# An antibody against the carrier domain of plipastatin synthase subunit C

The surface covered by this antibody ran across helices and adjoining loops, mixing glutamates and basic residues with leucines and a tyrosine. It belonged to a carrier domain of plipastatin synthase subunit C from Bacillus subtilis. All structures and binding effects here were a prediction model's presumably reasonable guesses, not measurements.

Target sequence: PPRNELEEQLALIWQEVLGIQRIGIEDSFFELGGDSIKALQVSARLGRYGLSLQVSDLFRHPKIKDLSPFIRKSE

Starting antibody Fv: VH: QVQLVESGGGVVQPGRSLRLSCAASGFTFSDYNMHWVRQAPGKGLEWVAVIWYFGNYQSYIESVKGRFTISRDNSKNTLYLQMNSLRVEDTAVYYCALNSDPAAYSITNWGQGTLVTVSS VL: DVVMTQSPLSLAVTLGQPASISCRSTQSSEDYYGFYHGNWFQQRPGQSPRRLIYKASKRASGVPDRFSGSESGTDFTLKISRVEAEDVGLYYCMQGRFRSWTFGQGTKVEIK

Structure prediction before any mutation:
């Protein structure tokens, strides 16, 4: 389960993009059926909240628990 | 120009149902979360529910859970609130609300409201 | 469960004088990155609410600069530097969170 608001945002966005009803913070994006196109969709959805994700960081840290430090908020 | 127009309010007896609609225009409806907020006569604002733009996430205040259902039809640019098992305390003006700036966690636009009166 | 408490609930102000409304939350509006998301709305008599302040201190478009907002931990403050007749109405704080929204009880501002 998500530990903070950012992890909750990530989990909900992953649920939308991946079409899955349950996402845990230890689930791997790519093991759940994610791919580079869906990673771009995640990045675009985060952008609506003023959040920036480089897709390369998602490839390197495919679990929500490890990914959140690499998500930046632009002004 | 963003426009939000609510309809479907009226006078009903307790235990009955009503369905509210909110017709949206002037923005890309399918890009944004939508909210219902209500205001009992002479009382304050009370957030009721949200539905996310993709339609599979909803959240409600506790007092309406199990009785109210928020929904949307993105092909018709319309937000709905199905209100079942209505109670006297549900009497209020119901506002449709838009947040066109999700990063702000705010409400940017409000409709004019539709009055729901629940009385025996 | 977030509870927002406004103070005062009613405020009578002389034209041209300042007004201040406080809102206290049981939980901080601060996000993961340290940014506050407190909101203030105005509802003039017979009208729908309109946004005044968002992100704790930013004025919405068309809101005069006599309105200002500030933040401190769990406390939100709305200030009107010089109250005008058009400022009569109800004022609400709101805490906007990712998945939950809470309004304060409202403060009625009137001219004495």

Binder residues are labelled HC (heavy chain) or LC (light chain), and unlabelled residues are the target's. Numbering is sequential along each chain. Each trial was compared with the parent sequence, meaning the best design up to that point.

## The aromatic loops and the helical face

Trial 1 gave the binder HC A103Y, and its predicted affinity fell sharply. The alanine, in CDR3, had rested against Y49, and with tyrosine there the model could not place the binder reliably. A large ring may not have fitted where a methyl group had sat.

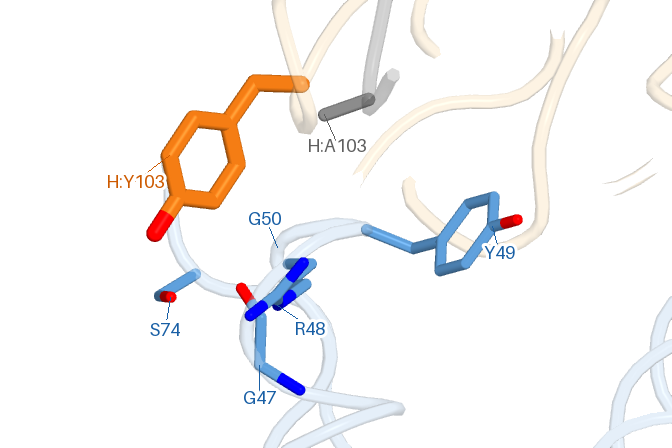
HC A103Y laid onto the parent pose near R48, Y49 and G50, with the old side chain gray, the new one orange and target residues blue. These views use one predicted model apiece and draw its polar contacts as dashes; the description keeps to bonds found in a majority of the models.

Trial 2 paired HC Y105M with LC Y33K, which according to the prediction made the binder far worse at holding the target. HC Y105 had only grazed Q9, whereas LC Y33 had lain against L51, I71, R72 and K73 and hydrogen-bonded to the I71 backbone. No dependable pose emerged. Trading that ring for a positive charge beside basic residues looked costly, though neither mutation was tested alone.

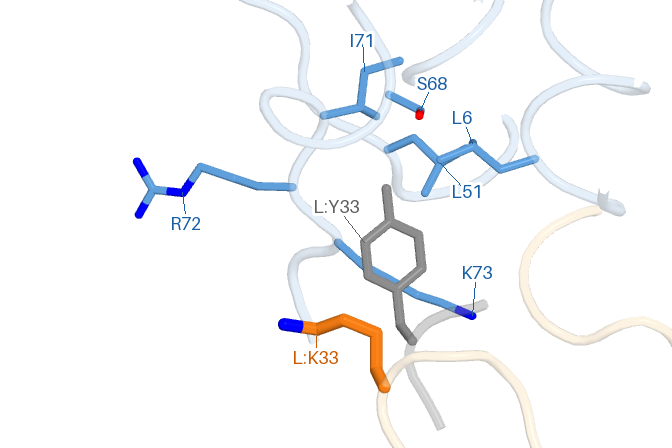
LC Y33K laid onto the parent pose near L51, I71, R72 and K73.

Under HC W52L and HC F54R, in trial 3, computed binding was far worse. These CDR2 aromatics had touched L12 and E16, respectively. Arginine might in principle have paired with E16, but the variant's position was too uncertain to tell. Losing broad ring surfaces was a plausible cause.

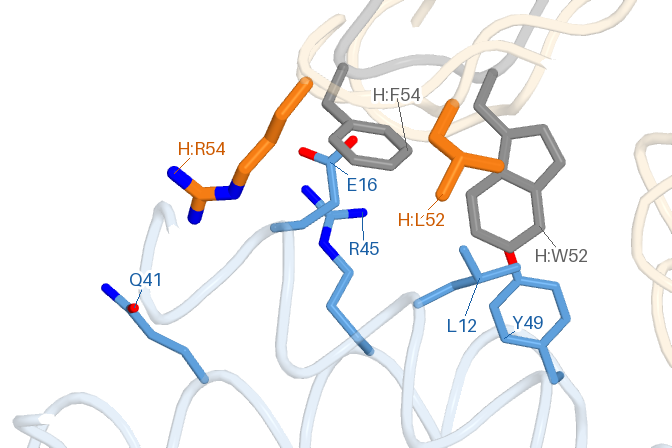
HC W52L and HC F54R with L12, E16 and R45.

With HC W52I and LC Y32H introduced in trial 4, predicted affinity fell. The tryptophan had covered L12, and the tyrosine had met N4 and L6. Both replacements were smaller and perhaps covered the leucines less well, but the model offered no trustworthy arrangement to check.

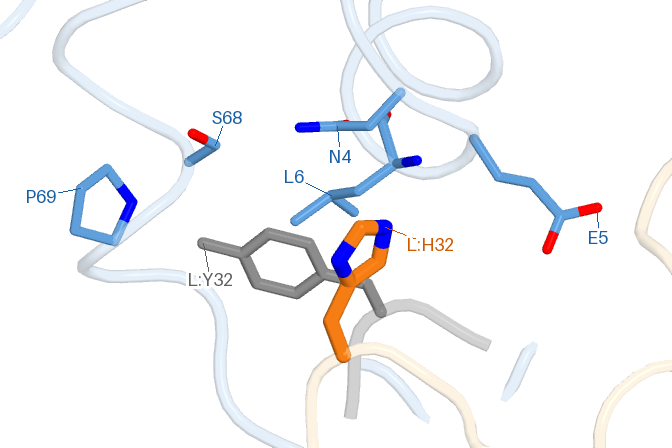
LC Y32H with N4, L6 and S68.

Trial 5 combined HC Y53W and LC Y32S, which in silico lowered affinity greatly. HC Y53 had contacted R45 and E16, hydrogen-bonding to the latter. Tryptophan lacked its hydroxyl, while serine lacked the ring that had reached N4 and L6. Either loss could have mattered, and the binding mode was unresolved.

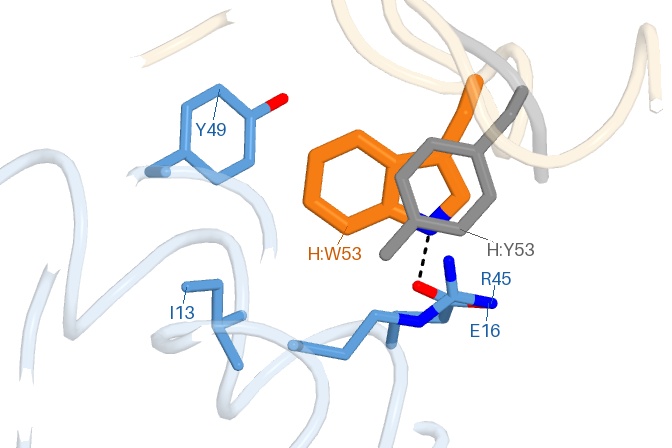
HC Y53W with E16, R45 and Y49.

## The CDR3 loops and LC CDR1

Trial 6 gave the binder HC Y105W, and its predicted affinity rose. Where tyrosine had merely brushed Q9, tryptophan lay against E5, suggesting that the larger ring reached the helix better. Elsewhere, LC Y32 gained contact with S68, HC D31 lost its salt bridge to R48, and LC F98 left L12. This variant became the parent sequence.

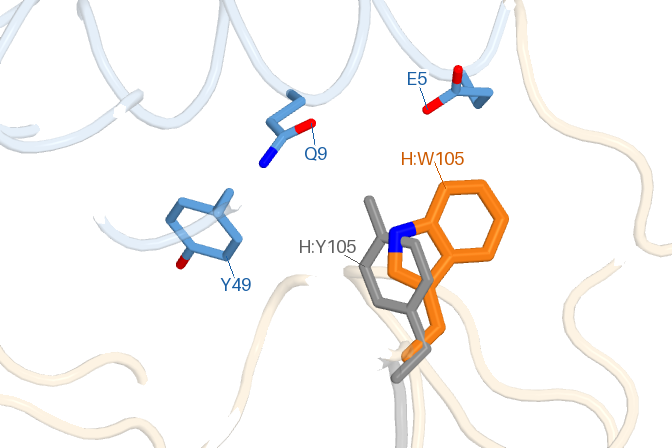
HC Y105W with E5, Q9 and Y49.

According to the prediction for trial 7, HC A103M made the binder far worse at holding the target. Alanine's contact with Y49 gave way to an uncertain pose. Flexible methionine had now fared like rigid tyrosine, pointing to a shortage of room.

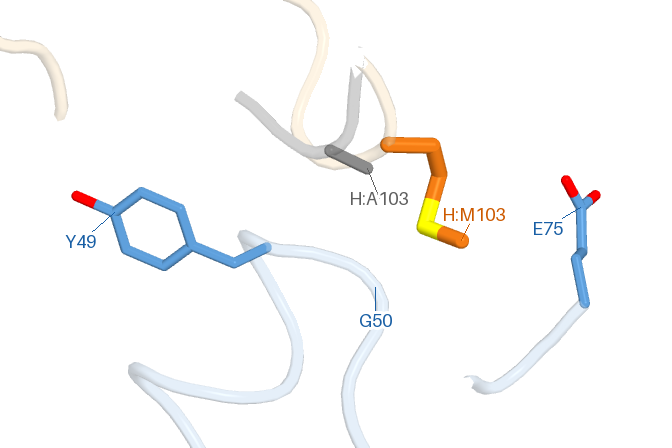
HC A103M laid onto the parent pose near Y49 and G50.

Under LC F98N, in trial 8, modelled binding was much worse. Phenylalanine had leaned on E5 and Q9, and the asparagine variant found no convincing placement. Even these polar residues have methylene groups, which a ring probably covered better than a short amide could.

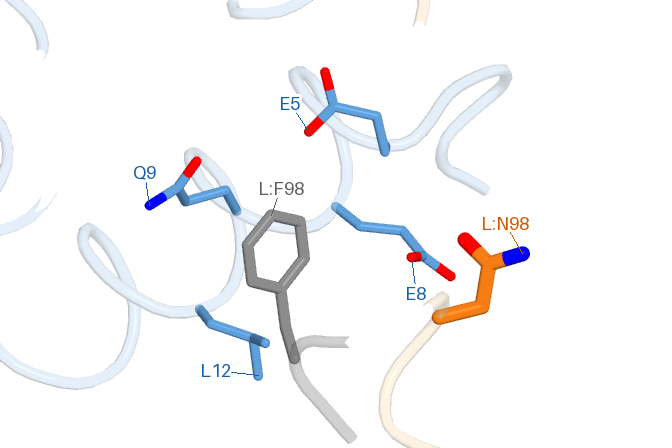
LC F98N laid onto the parent pose near E5, E8 and Q9.

With LC Y33W and LC G96R introduced in trial 9, predicted affinity rose. Tryptophan kept the tyrosine's contacts, including the hydrogen bond to the I71 backbone, and also reached L6. Arginine formed a salt bridge with E8 where glycine had made no steady contact.

Nearby, HC Y57 gained a hydrogen bond to E8 and LC F98 exchanged Q9 for R3 and N4, while HC Y53 lost R45. Wider hydrophobic coverage and charge pairing may both have helped, but their shares could not be separated. Both mutations entered the parent sequence.

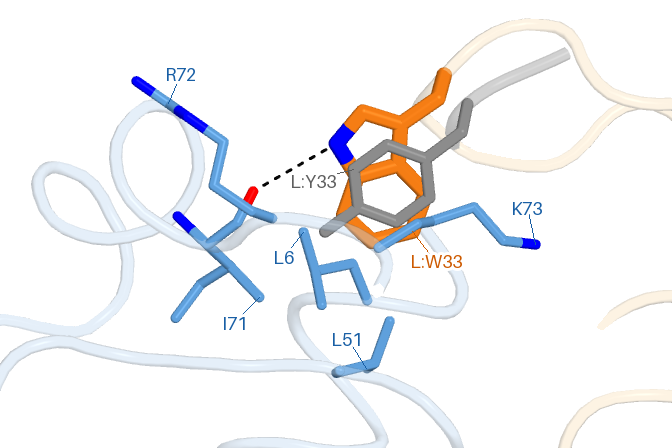
LC Y33W with L6, L51, I71, R72 and K73.

In silico, trial 10's HC W105R lowered affinity greatly. Arginine kept the contact with E5 and added a salt bridge to it, but LC R97 lost its own bridge to that glutamate. The binder had apparently given up a useful ring just to swap one charge partner for another.

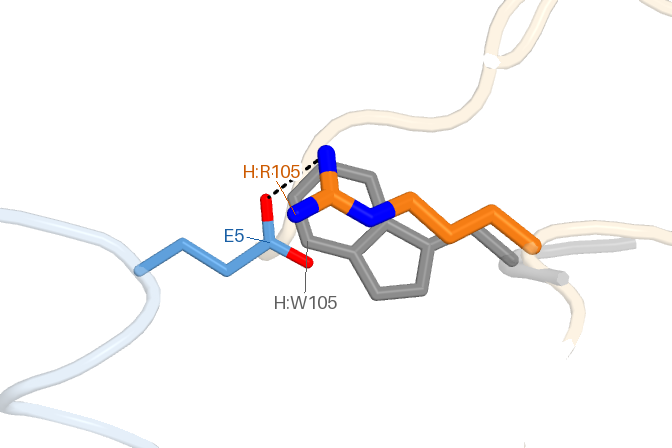
HC W105R with E5.

## Around R48, E5 and E8

Trial 11 gave the binder HC D31W, and its predicted affinity fell steeply. The aspartate, in CDR1, had hydrogen-bonded to R48 through its backbone. Tryptophan could in principle have done the same, but the complex became poorly defined, perhaps through added bulk or the loss of negative charge near R48.

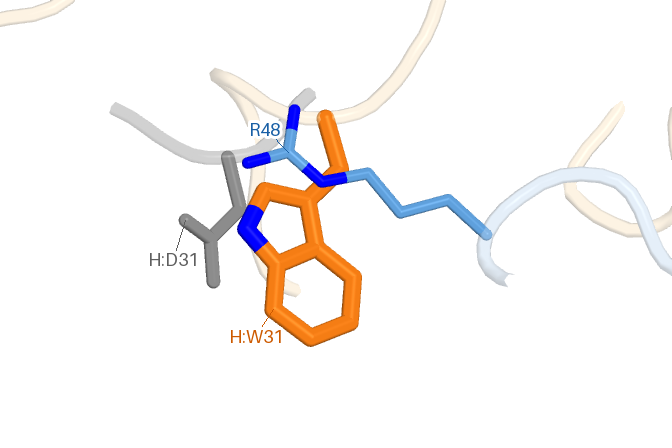
HC D31W with R48.

Trial 12 combined HC D31S, HC Y32N and LC R99K, which according to the prediction left the binder far worse at holding the target. HC D31 had bonded to R48, HC Y32 had skimmed it, and LC R99 had formed a salt bridge with E8. Lysine kept the charge but not arginine's reach or hydrogen-bonding geometry. Without a reliable structure or separate trials, no single mutation could be blamed.

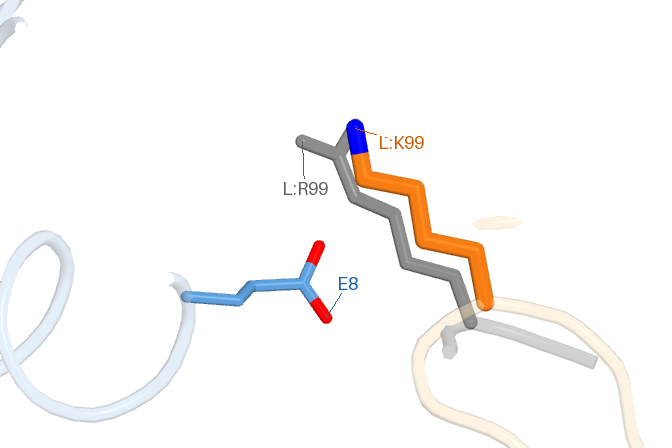
LC R99K laid onto the parent pose near E8.

Under LC R97Q, in trial 13, computed binding was far worse. Neutral glutamine could not reproduce the salt bridge to E5, and the model did not settle on a pose. Positive charge seemed valuable near this acidic stretch.

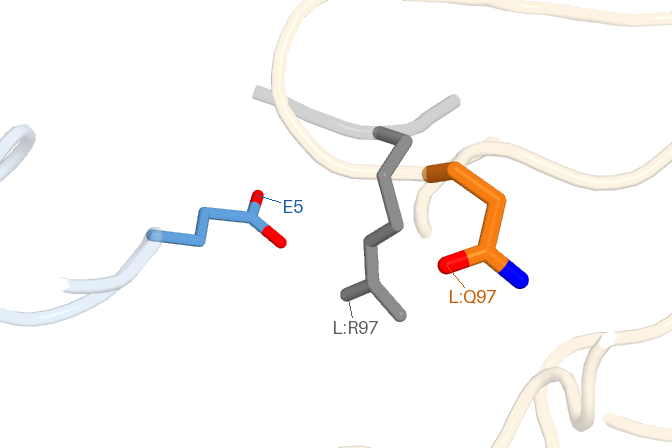
LC R97Q with E5.

With LC F98K introduced in trial 14, predicted affinity dropped sharply. Phenylalanine had lain along R3, N4 and E5, with its backbone hydrogen-bonded to E5, whereas the lysine variant could not be placed with confidence. Together with the asparagine result, this suggested that the position needed a nonpolar surface despite the nearby glutamates.

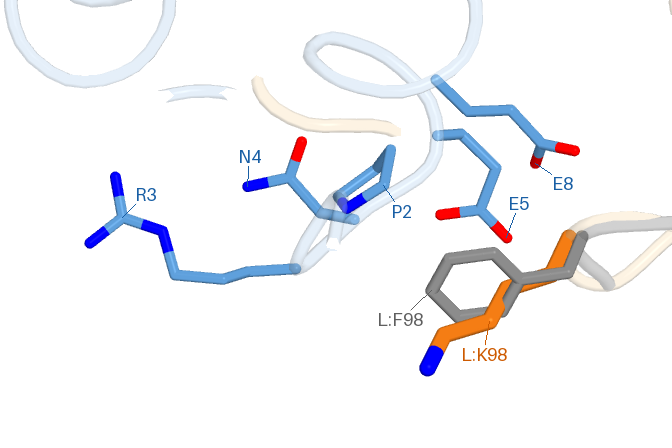
LC F98K with R3, N4, E5 and E8.

## Across the face from E8 to K73

Trial 15 brought together HC Y57R, HC P102L and LC F35E, which in silico raised affinity greatly. HC R57 replaced a hydrogen bond to E8 with a salt bridge while staying against L12. HC L102 kept proline's contact with Y49 and extended to R48. LC E35 remained against K73 and added a salt bridge.

HC F54 also gained L12, while HC W52 lost L12, HC A103 lost Y49, and LC R97 lost its bridge to E5. Those particular contacts were evidently dispensable in this setting. Matching charges while preserving close contact plausibly helped, though no mutation was isolated. All three joined the parent sequence.

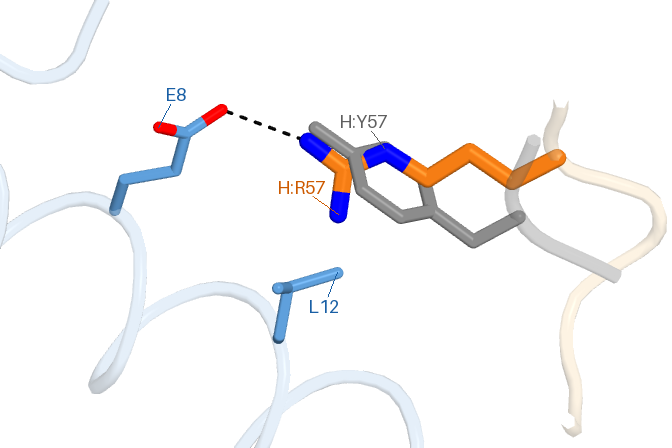
HC Y57R with E8 and L12.

Trial 16 gave the binder LC W33F, and its predicted affinity fell. Phenylalanine still touched L51, I71, R72 and K73, but it missed L6 and had no donor for the I71 backbone. The bond from HC D31 to R48 also disappeared. Ring size and hydrogen bonding probably both counted, and the tryptophan stayed.

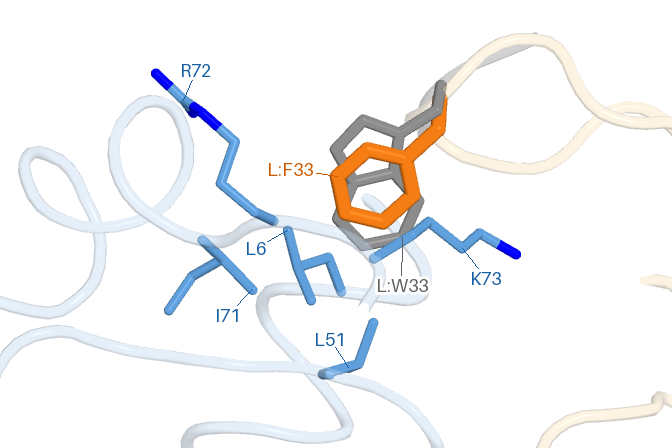
LC W33F with L6, L51, I71, R72 and K73.

## The whole interface

The best design came from trial 15 and carried HC Y57R, HC P102L, HC Y105W, LC Y33W, LC F35E and LC G96R. Its interface was modelled with confidence, and its predicted binding was far better than that of the starting antibody.

Final sequence: VH: QVQLVESGGGVVQPGRSLRLSCAASGFTFSDYNMHWVRQAPGKGLEWVAVIWYFGNRQSYIESVKGRFTISRDNSKNTLYLQMNSLRVEDTAVYYCALNSDLAAWSITNWGQGTLVTVSS VL: DVVMTQSPLSLAVTLGQPASISCRSTQSSEDYWGEYHGNWFQQRPGQSPRRLIYKASKRASGVPDRFSGSESGTDFTLKISRVEAEDVGLYYCMQRRFRSWTFGQGTKVEIK

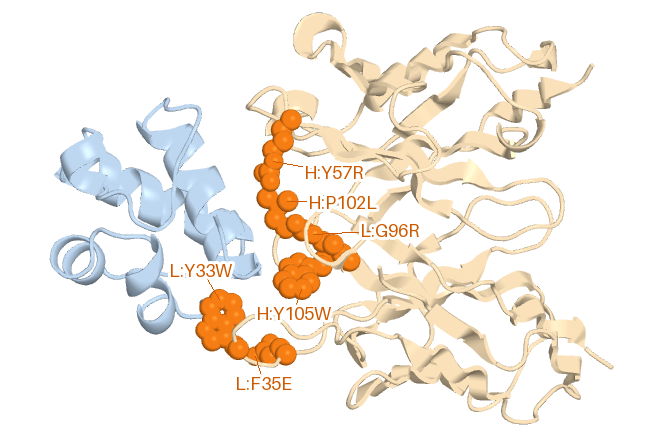
The final complex, with the target pale blue, the binder pale orange and side chains that differ from the start as orange spheres.

The predictions favored aromatic rings across this surface. LC position 33 did best with a large ring that could span L6, L51 and I71 to K73 while donating a hydrogen bond. LC Y32 covered L6 and S68, LC F98 and HC W105 lay against E5, and HC Y53 and HC F54 met E16. Leucine suited HC position 102, beside R48 and Y49.

They also favored complementary charges around those rings: arginines at HC 57 and LC 99 facing E8, and acids at LC 31 and LC 35 facing K73. Arginines at LC 96 and LC 97 remained too, although their earlier salt bridges were not among the final contacts.

The changes to avoid, by these predictions, were bulk at HC 103 or HC 31, loss of the charge at LC 97, and a smaller ring without a donor at LC 33. Replacing a ring with a charge depended on the site: it was part of the improvement at HC 57 and LC 35, but was strongly disfavored at HC 105 and LC 98, even with a glutamate close by.